Side-chain replacements in a minibinder against a Mutator family transposase

The target was a Mutator family transposase from Pseudomonadota, possibly a single domain of the protein.

Target sequence: MPLNYQNLDPQTRAYMLSEIAHDVFEKTLYISTRLAEVGAQNWAALLTESAEQHDDAWLANEIQRRGYLRTHEERRKSTGGTTTVKVPVTAHTTLAEGEFNRFYVRGLCQSVLKNGGDRLVAYRARHSSNPRPESDAIVGREFSPTSLLADLRTSTGVEPALGVPPGPNSGLSVRIP

Starting binder sequence: MKIPKFKGQTVEEYFKEVAEKAKKNPELLEILKEQFKESGSKNSKLLKALIENDYEEIKEVLK

In silico complex, binder last:
Amino acid sequence: MPLNYQNLDPQTRAYMLSEIAHDVFEKTLYISTRLAEVGAQNWAALLTESAEQHDDAWLANEIQRRGYLRTHEERRKSTGGTTTVKVPVTAHTTLAEGEFNRFYVRGLCQSVLKNGGDRLVAYRARHSSNPRPESDAIVGREFSPTSLLADLRTSTGVEPALGVPPGPNSGLSVRIP
Amino acid sequence: MKIPKFKGQTVEEYFKEVAEKAKKNPELLEILKEQFKESGSKNSKLLKALIENDYEEIKEVLK
């Protein structure tokens, strides 16, 4: 099930495409280390297609169906060195939701700024029976589209400084108030 | 539908795809023009030239 994006409209989608293209041009597009070579090389195109015409659930399914993930990854041991472990069976969902939602938030920031708005509100875009405490602290807070866009453009692959969206399993996104 | 197999999508191929989408979507076209009008990178020049069908600039950038 995709997140319930309340403002995933044609203008927002156009800005999402623009934001992905921005990262390709700046050579800052996040390429997950879980992507196999074929996945990494085709990631920008797949992400762009999802932003244009689909959602995070479609993206997750295509990552899996196309075999874009590695089967194993290296994990750092507490004793030093590394060990080889299987990529989690949910990795396609985690990657898809995280990256689609981040570009959705960026696209919506641009759309709101274009339309003269000055705030976005964090909300639960997926019903959760077991919400994390960090998510409860964020839900209902207002964010500046300018600040949020700047943060998400510079925090690719790491936790955003403003904490929105939080990790990919949070189910949180932003909406127009 | 059969997914094409590539050794990888080149940056040029990606930008051609984006340009084709922009030609079919006037709002996207305007957004991309505004976003990249001051960029000087080779990638930005190529996308702008593809969007504008600027044959001479396409040749120059790919030179």

All structures and binding outcomes here were predicted from models of the complex, and none was measured.

1. P4->S gave what was probably a better binder than the starting design. Neither proline nor serine at this position in the binder's N-terminal loop kept a steady contact with the target. Serine frees the backbone from the proline ring and may have let the loop settle differently, but the contacts did not explain the gain. The variant became the incumbent, the design on which further replacements were made.

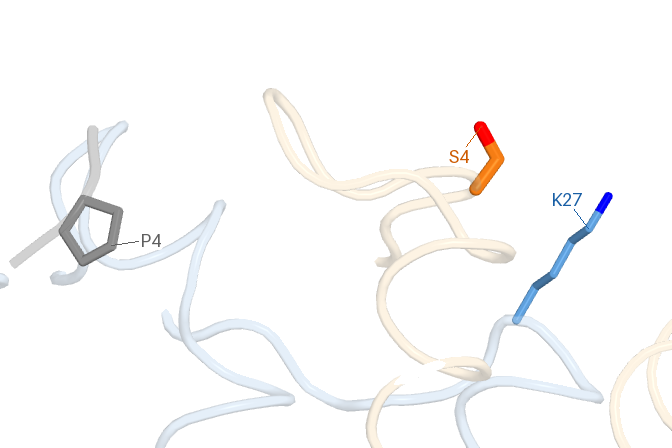
P4->S near target K27, with the old binder laid onto the new pose, the old side chain gray, the new one orange and the target blue. Each close-up shows one of several predicted models, with close polar atoms joined by dashes; the text counts only contacts that most of the models share.

2. Judged against the incumbent, E27->L with L32->Y, both in binder helix 2, diminished predicted binding. E27 had rested against target Q11, whereas leucine lay against target P10. Y32 still met target S18, as L32 had. Losing a polar partner for Q11 or fitting a bulky ring beside S18 could have been responsible. Neither replacement was kept.

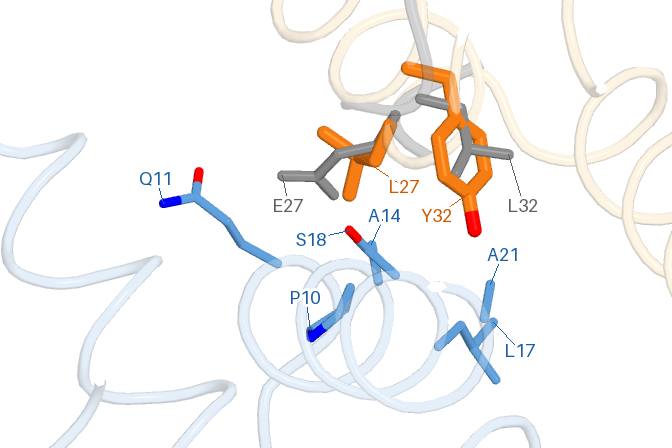
L32->Y and E27->L with target P10, Q11, A14 and S18.

3. If tested, K21->Y with Q35->N should come out far behind the incumbent. K21, in binder helix 1, had lain along target T48 and E52 and formed a salt bridge with E52. Tyrosine touched both and reached target L17, but lacked the positive charge for that bridge. In helix 2, N35 preserved the hydrogen bond to target S18, and binder S4 gained a contact with target I31. The lost charge pair was the likelier cause, although it was not isolated.

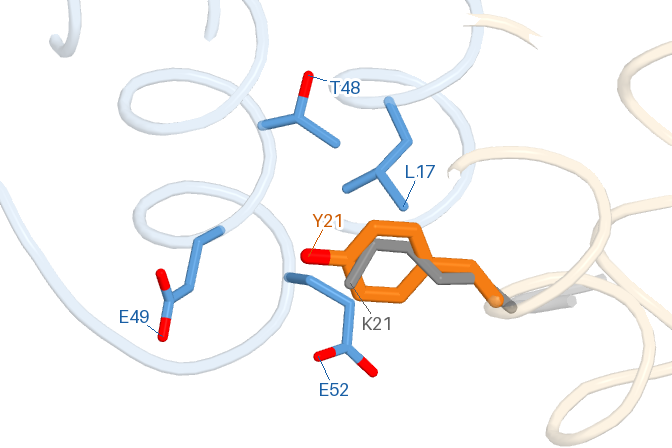
K21->Y with target L17, T48 and E52.

4. K2->R with L28->A would be expected to compromise binding severely. The variant could not be placed reliably on the target, so only the old contacts offered clues. K2, in the binder's N-terminal loop, had no lasting partner, while L28 in helix 2 had nestled against target A14 and L17. Cutting leucine back to a methyl group plausibly emptied this hydrophobic contact, though a contribution from arginine could not be excluded.

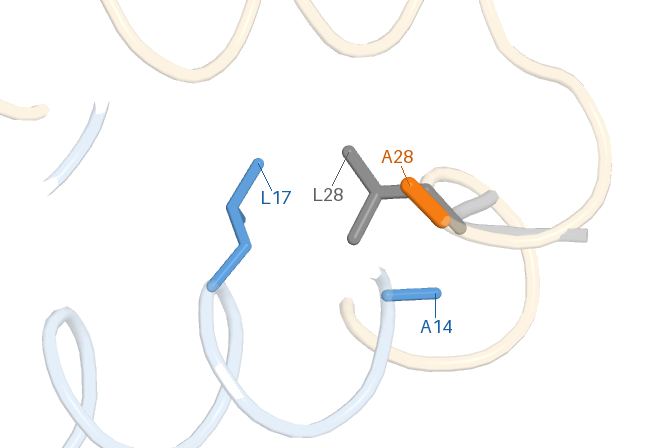
L28->A with target A14 and L17.

5. Here Y14->N with E27->Y lowered predicted binding sharply, and the modelled complex was too uncertain to interpret. Y14, in binder helix 1, had covered target V24, A44, A45 and T48 and hydrogen-bonded to T48. Asparagine can form hydrogen bonds but has neither the reach nor the nonpolar face of tyrosine. That mismatch was a reasonable suspect, but binder E27, which had met target Q11, changed too.

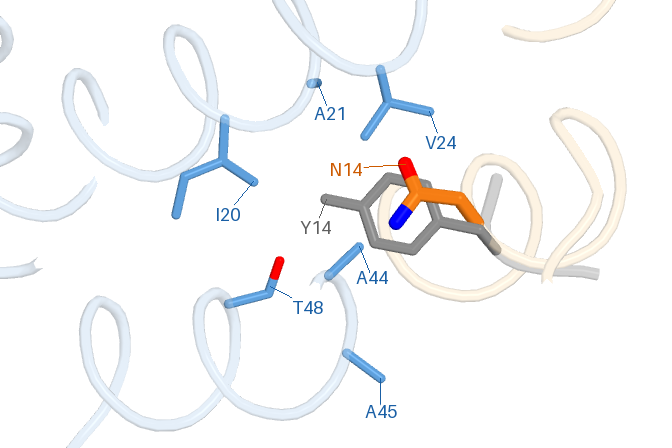
Y14->N with target V24, A44, A45 and T48.

6. The predicted effect of Q35->S was that binding became neither stronger nor weaker. The glutamine in binder helix 2 had hydrogen-bonded to target S18, while the shorter serine only grazed target S18 and F25. That bond therefore seemed dispensable, perhaps because water can satisfy such polar groups about as well. The incumbent retained Q35.

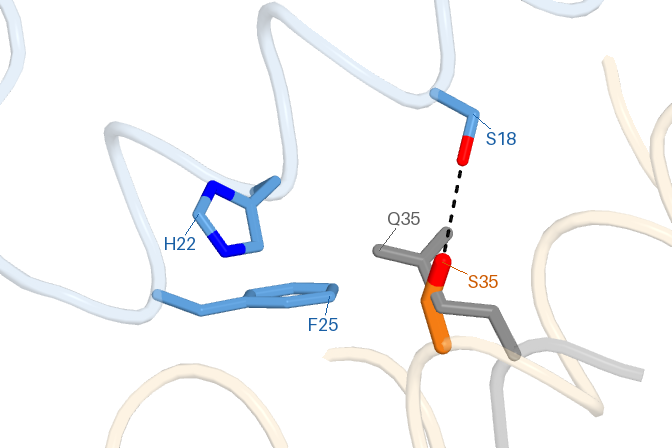
Q35->S with target S18, H22 and F25.

7. F15->M with L47->K gave what was probably a worse binder. F15, in binder helix 1, had pressed against target V24 and F25, but methionine only brushed target A21 and F25. L47, in helix 3, had lightly touched target F25, and lysine made no steady contact. Both replacements thinned the nonpolar cover around the same target ring, so this variant could not apportion the loss.

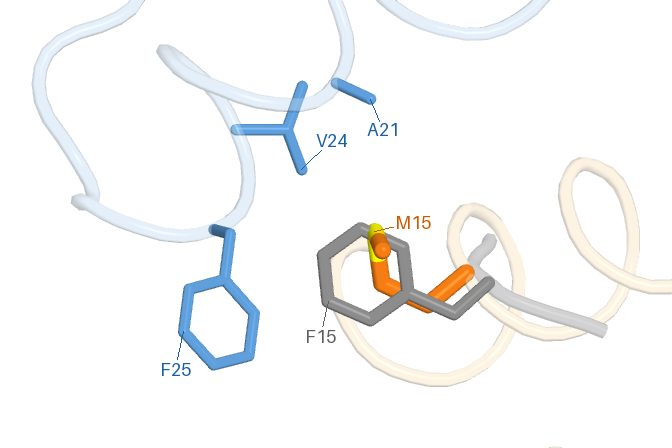
F15->M with target A21, V24 and F25.

8. Compared with the incumbent, F15->T with L47->K reduced predicted binding. Neither the small, polar threonine nor the charged lysine held on to the target. The binder shifted, and its N43 also lost contact with target F25. The result was consistent with a need for hydrophobic neighbors around F25, but L47->K was shared with the previous variant and might have accounted for both losses.

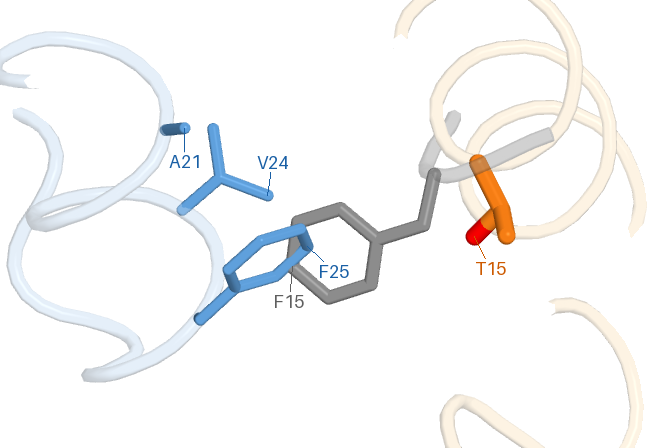
F15->T with target A21, V24 and F25.

9. In a test, F6->H with E27->K would be expected to finish level with the incumbent. F6, in the binder's N-terminal loop, had leaned on target V24 and L29, and histidine met target V38 instead. In helix 2, lysine only skimmed target Q11 and A14, where glutamate had sat against Q11. Unless the two effects cancelled, neither the phenyl ring nor the negative charge was essential. Neither replacement was adopted.

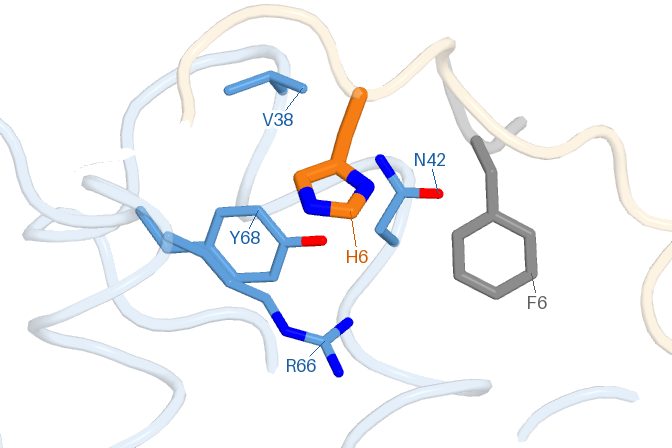
F6->H with target V38, N42, R66 and Y68, the old binder laid onto the new pose.

10. F6->H with G8->N was predicted to leave binding untouched. This time H6 found no stable partner, and N8, at the start of binder helix 1, lost the faint contact that glycine had made with target Q41. A second neutral result without F6 suggested that its contacts with target V24 and L29 contributed little. The incumbent stood.

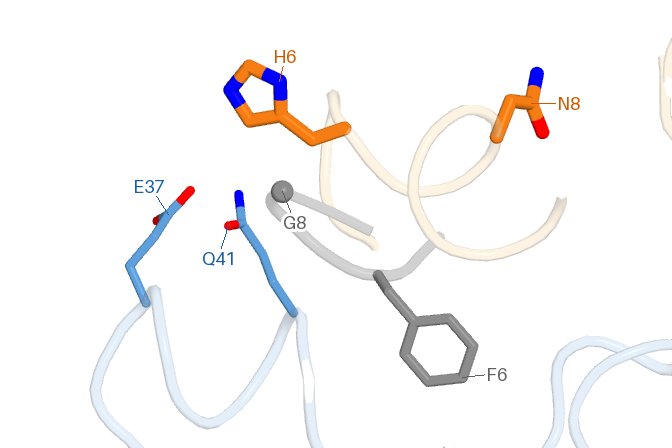
F6->H and G8->N with target E37 and Q41, the old binder laid onto the new pose.

11. Here F15->L with I31->V kept predicted binding steady. Binder L15 made only glancing contact with target F25 and no longer met V24. In helix 2, valine occupied the place of isoleucine against target A14 and Y15. Both positions apparently tolerated a somewhat smaller hydrophobic side chain, but the pair offered no advantage and was not kept.

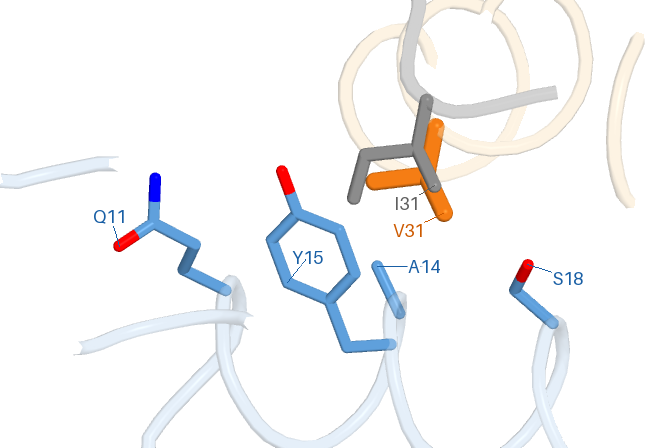
Binder I31->V with target Q11, A14, Y15 and S18.

12. The effect of F6->L with F36->L was stronger predicted binding. Binder L6 settled against target I31 and Q41, leaving the V24 and L29 contacts of phenylalanine. In helix 2, L36 engaged target F25, whereas F36 had no steady contact in the incumbent. Binder T10 also gained a hydrogen bond to target Q41. The smaller leucines may have fitted these surfaces more closely than rigid rings, though neither could be credited alone. This variant, carrying S4, L6 and L36, became the incumbent.

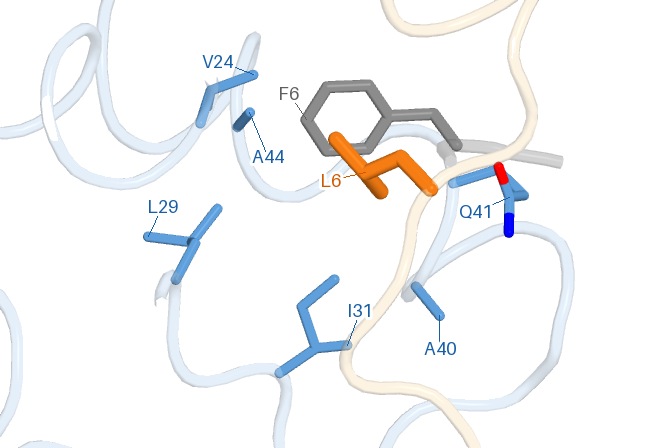
F6->L with target V24, L29, I31 and Q41.

13. Y14->H with S39->D gave what was probably a far worse binder. Histidine still touched target V24, A44 and T48, but lost A45 and the hydrogen bond to T48. S39, in the loop after binder helix 2, had hydrogen-bonded to target E26. Aspartate made no lasting contact and may have been repelled by that glutamate. The binder moved, losing hydrogen bonds from its T10 to target Q41 and its E27 to target Q11, along with the contact between its L32 and target S18. Either replacement could have caused this disruption.

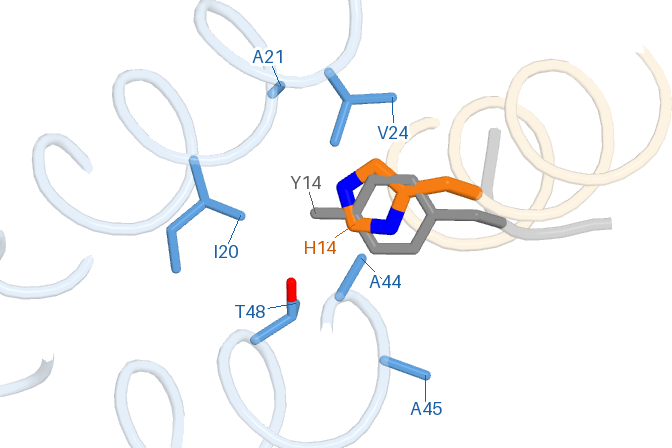
Y14->H with target V24, A44, A45 and T48.

14. Judged against the incumbent, Y14->L greatly diminished predicted binding, and no dependable binding arrangement emerged. This single replacement isolated the importance of the binder's tyrosine. Leucine is hydrophobic but shorter, and has no hydroxyl for target T48. Nonpolar character alone thus appeared insufficient for the surface formed by target V24, A44, A45 and T48.

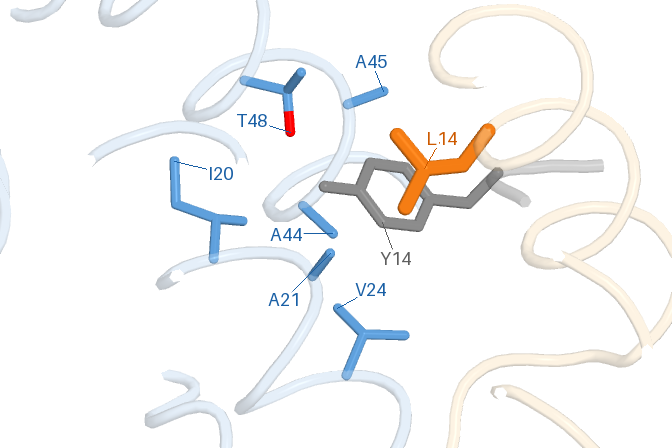
Y14->L with target V24, A44, A45 and T48.

15. If tested, S4->E should come out even with the incumbent. Serine in the binder's N-terminal loop had only brushed target L29 and I31, and glutamate made no persistent contact. The position seemed exposed enough to accept a charge, which suggested that the earlier gain did not depend on serine specifically. S4 was retained.

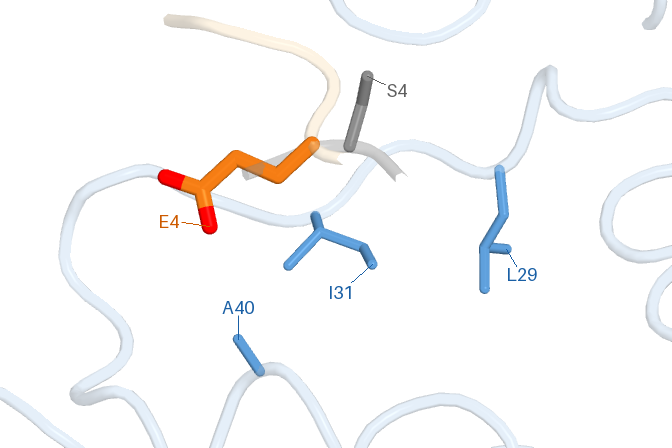
S4->E with target L29, I31 and A40.

16. Y14->E would be expected to impair binding severely. The model gave no trustworthy placement for this variant. Glutamate could in principle accept a hydrogen bond from target T48, but would bring a charge onto the nonpolar target residues V24, A44 and A45. Taken with the leucine result, this suggested that the site favored the size, ring and hydroxyl of tyrosine in combination.

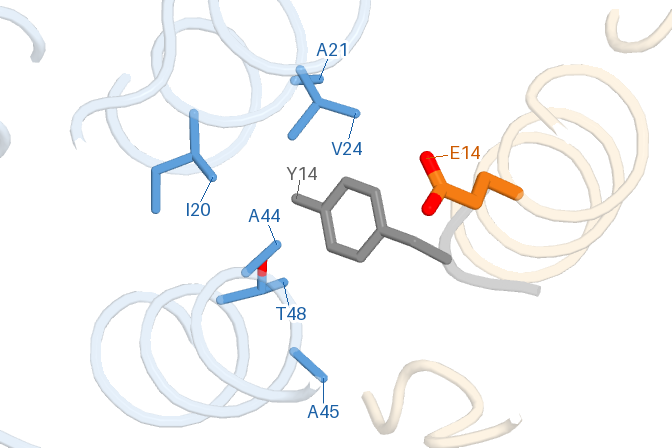
Y14->E with target V24, A44, A45 and T48.

17. Here F15->M held predicted binding steady. Methionine lay against target V24 and F25, as phenylalanine had, although binder S39 lost its hydrogen bond to target E26. A flexible nonpolar chain could apparently stand in for the ring. This pointed toward L47->K as the cause of the loss in variant 7, with the caution that the incumbent had since changed. F15 stayed.

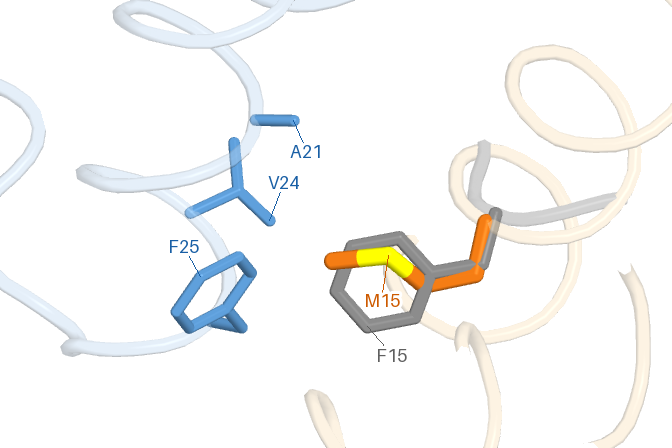
F15->M with target A21, V24 and F25.

18. The effect of L47->D was much weaker predicted binding. Leucine in binder helix 3 had rested on target F25, and aspartate did not. Binder K7 and T10 lost their interactions with target Q41, and binder Q35 left target F25. New contacts from binder Y14 to target A21 and binder S41 to target F25 did not compensate. As with lysine, a charge seemed ill suited beside the target ring, and aspartate may also have destabilized the binder's helix.

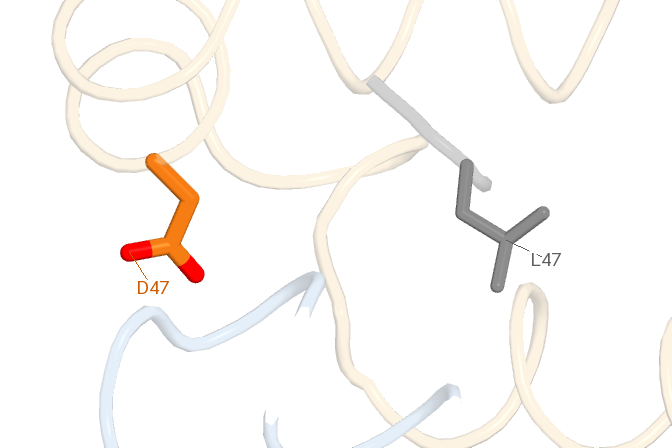
L47->D with the old binder laid onto the new pose and no target residue close enough to be drawn.

19. S4->L with L32->N gave what was probably a far worse binder, with no credible modelled complex. Binder S4 had only skimmed target L29 and I31, while L32 in helix 2 had sat against target S18. Since position 4 had accepted glutamate, the polar asparagine was the likelier culprit, perhaps by disturbing the seating of helix 2. An effect of leucine on the loop remained possible.

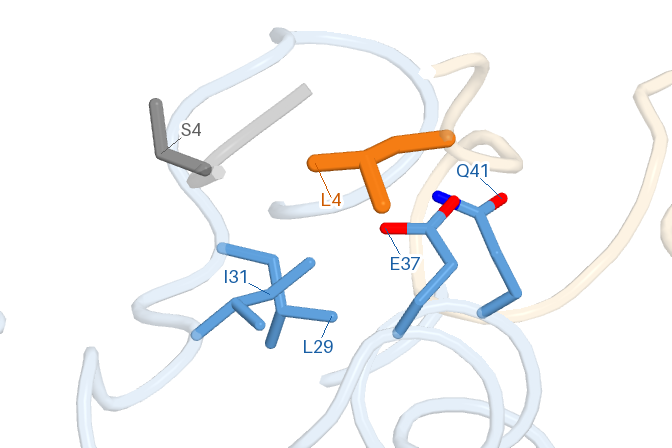
S4->L with target L29, I31, E37 and Q41, the variant laid onto the earlier design's pose.

The best design was variant 12, which carried P4->S, F6->L and F36->L. It was predicted to bind far better than the starting design, and its interface was modelled with confidence.

Final binder sequence: MKISKLKGQTVEEYFKEVAEKAKKNPELLEILKEQLKESGSKNSKLLKALIENDYEEIKEVLK

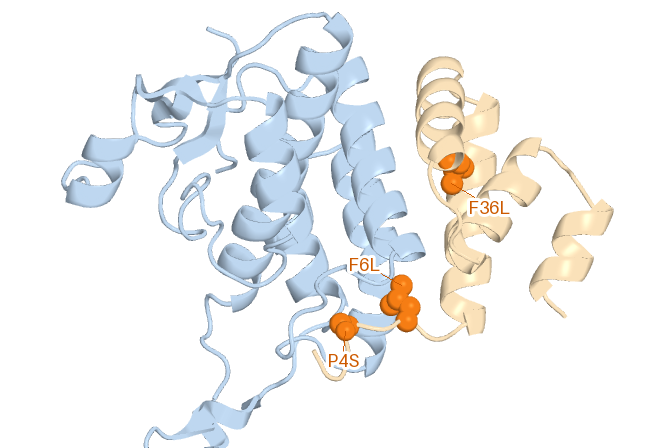
The whole final complex, with the target pale blue, the binder pale orange and the side chains that differ from the start as orange spheres.

For this target, the predictions most clearly favored tyrosine at binder position 14, spanning target V24, A44, A45 and T48 and hydrogen-bonding to T48. They also favored hydrophobic side chains around target F25: leucine at binder position 47, and phenylalanine, methionine or leucine at position 15. On the evidence of paired replacements only, they favored leucines at binder positions 6 and 36, L28 against target A14 and L17, L32 against target S18, and a positive K21 opposite target E52. Binder positions 4, 8, 27 and 35 tolerated some polar substitutions, and position 31 accepted valine. The changes to avoid were smaller or charged replacements for binder Y14, a charge at position 47 and, less certainly, a shortened side chain at 28, asparagine at 32 or an acid at 39 facing target E26.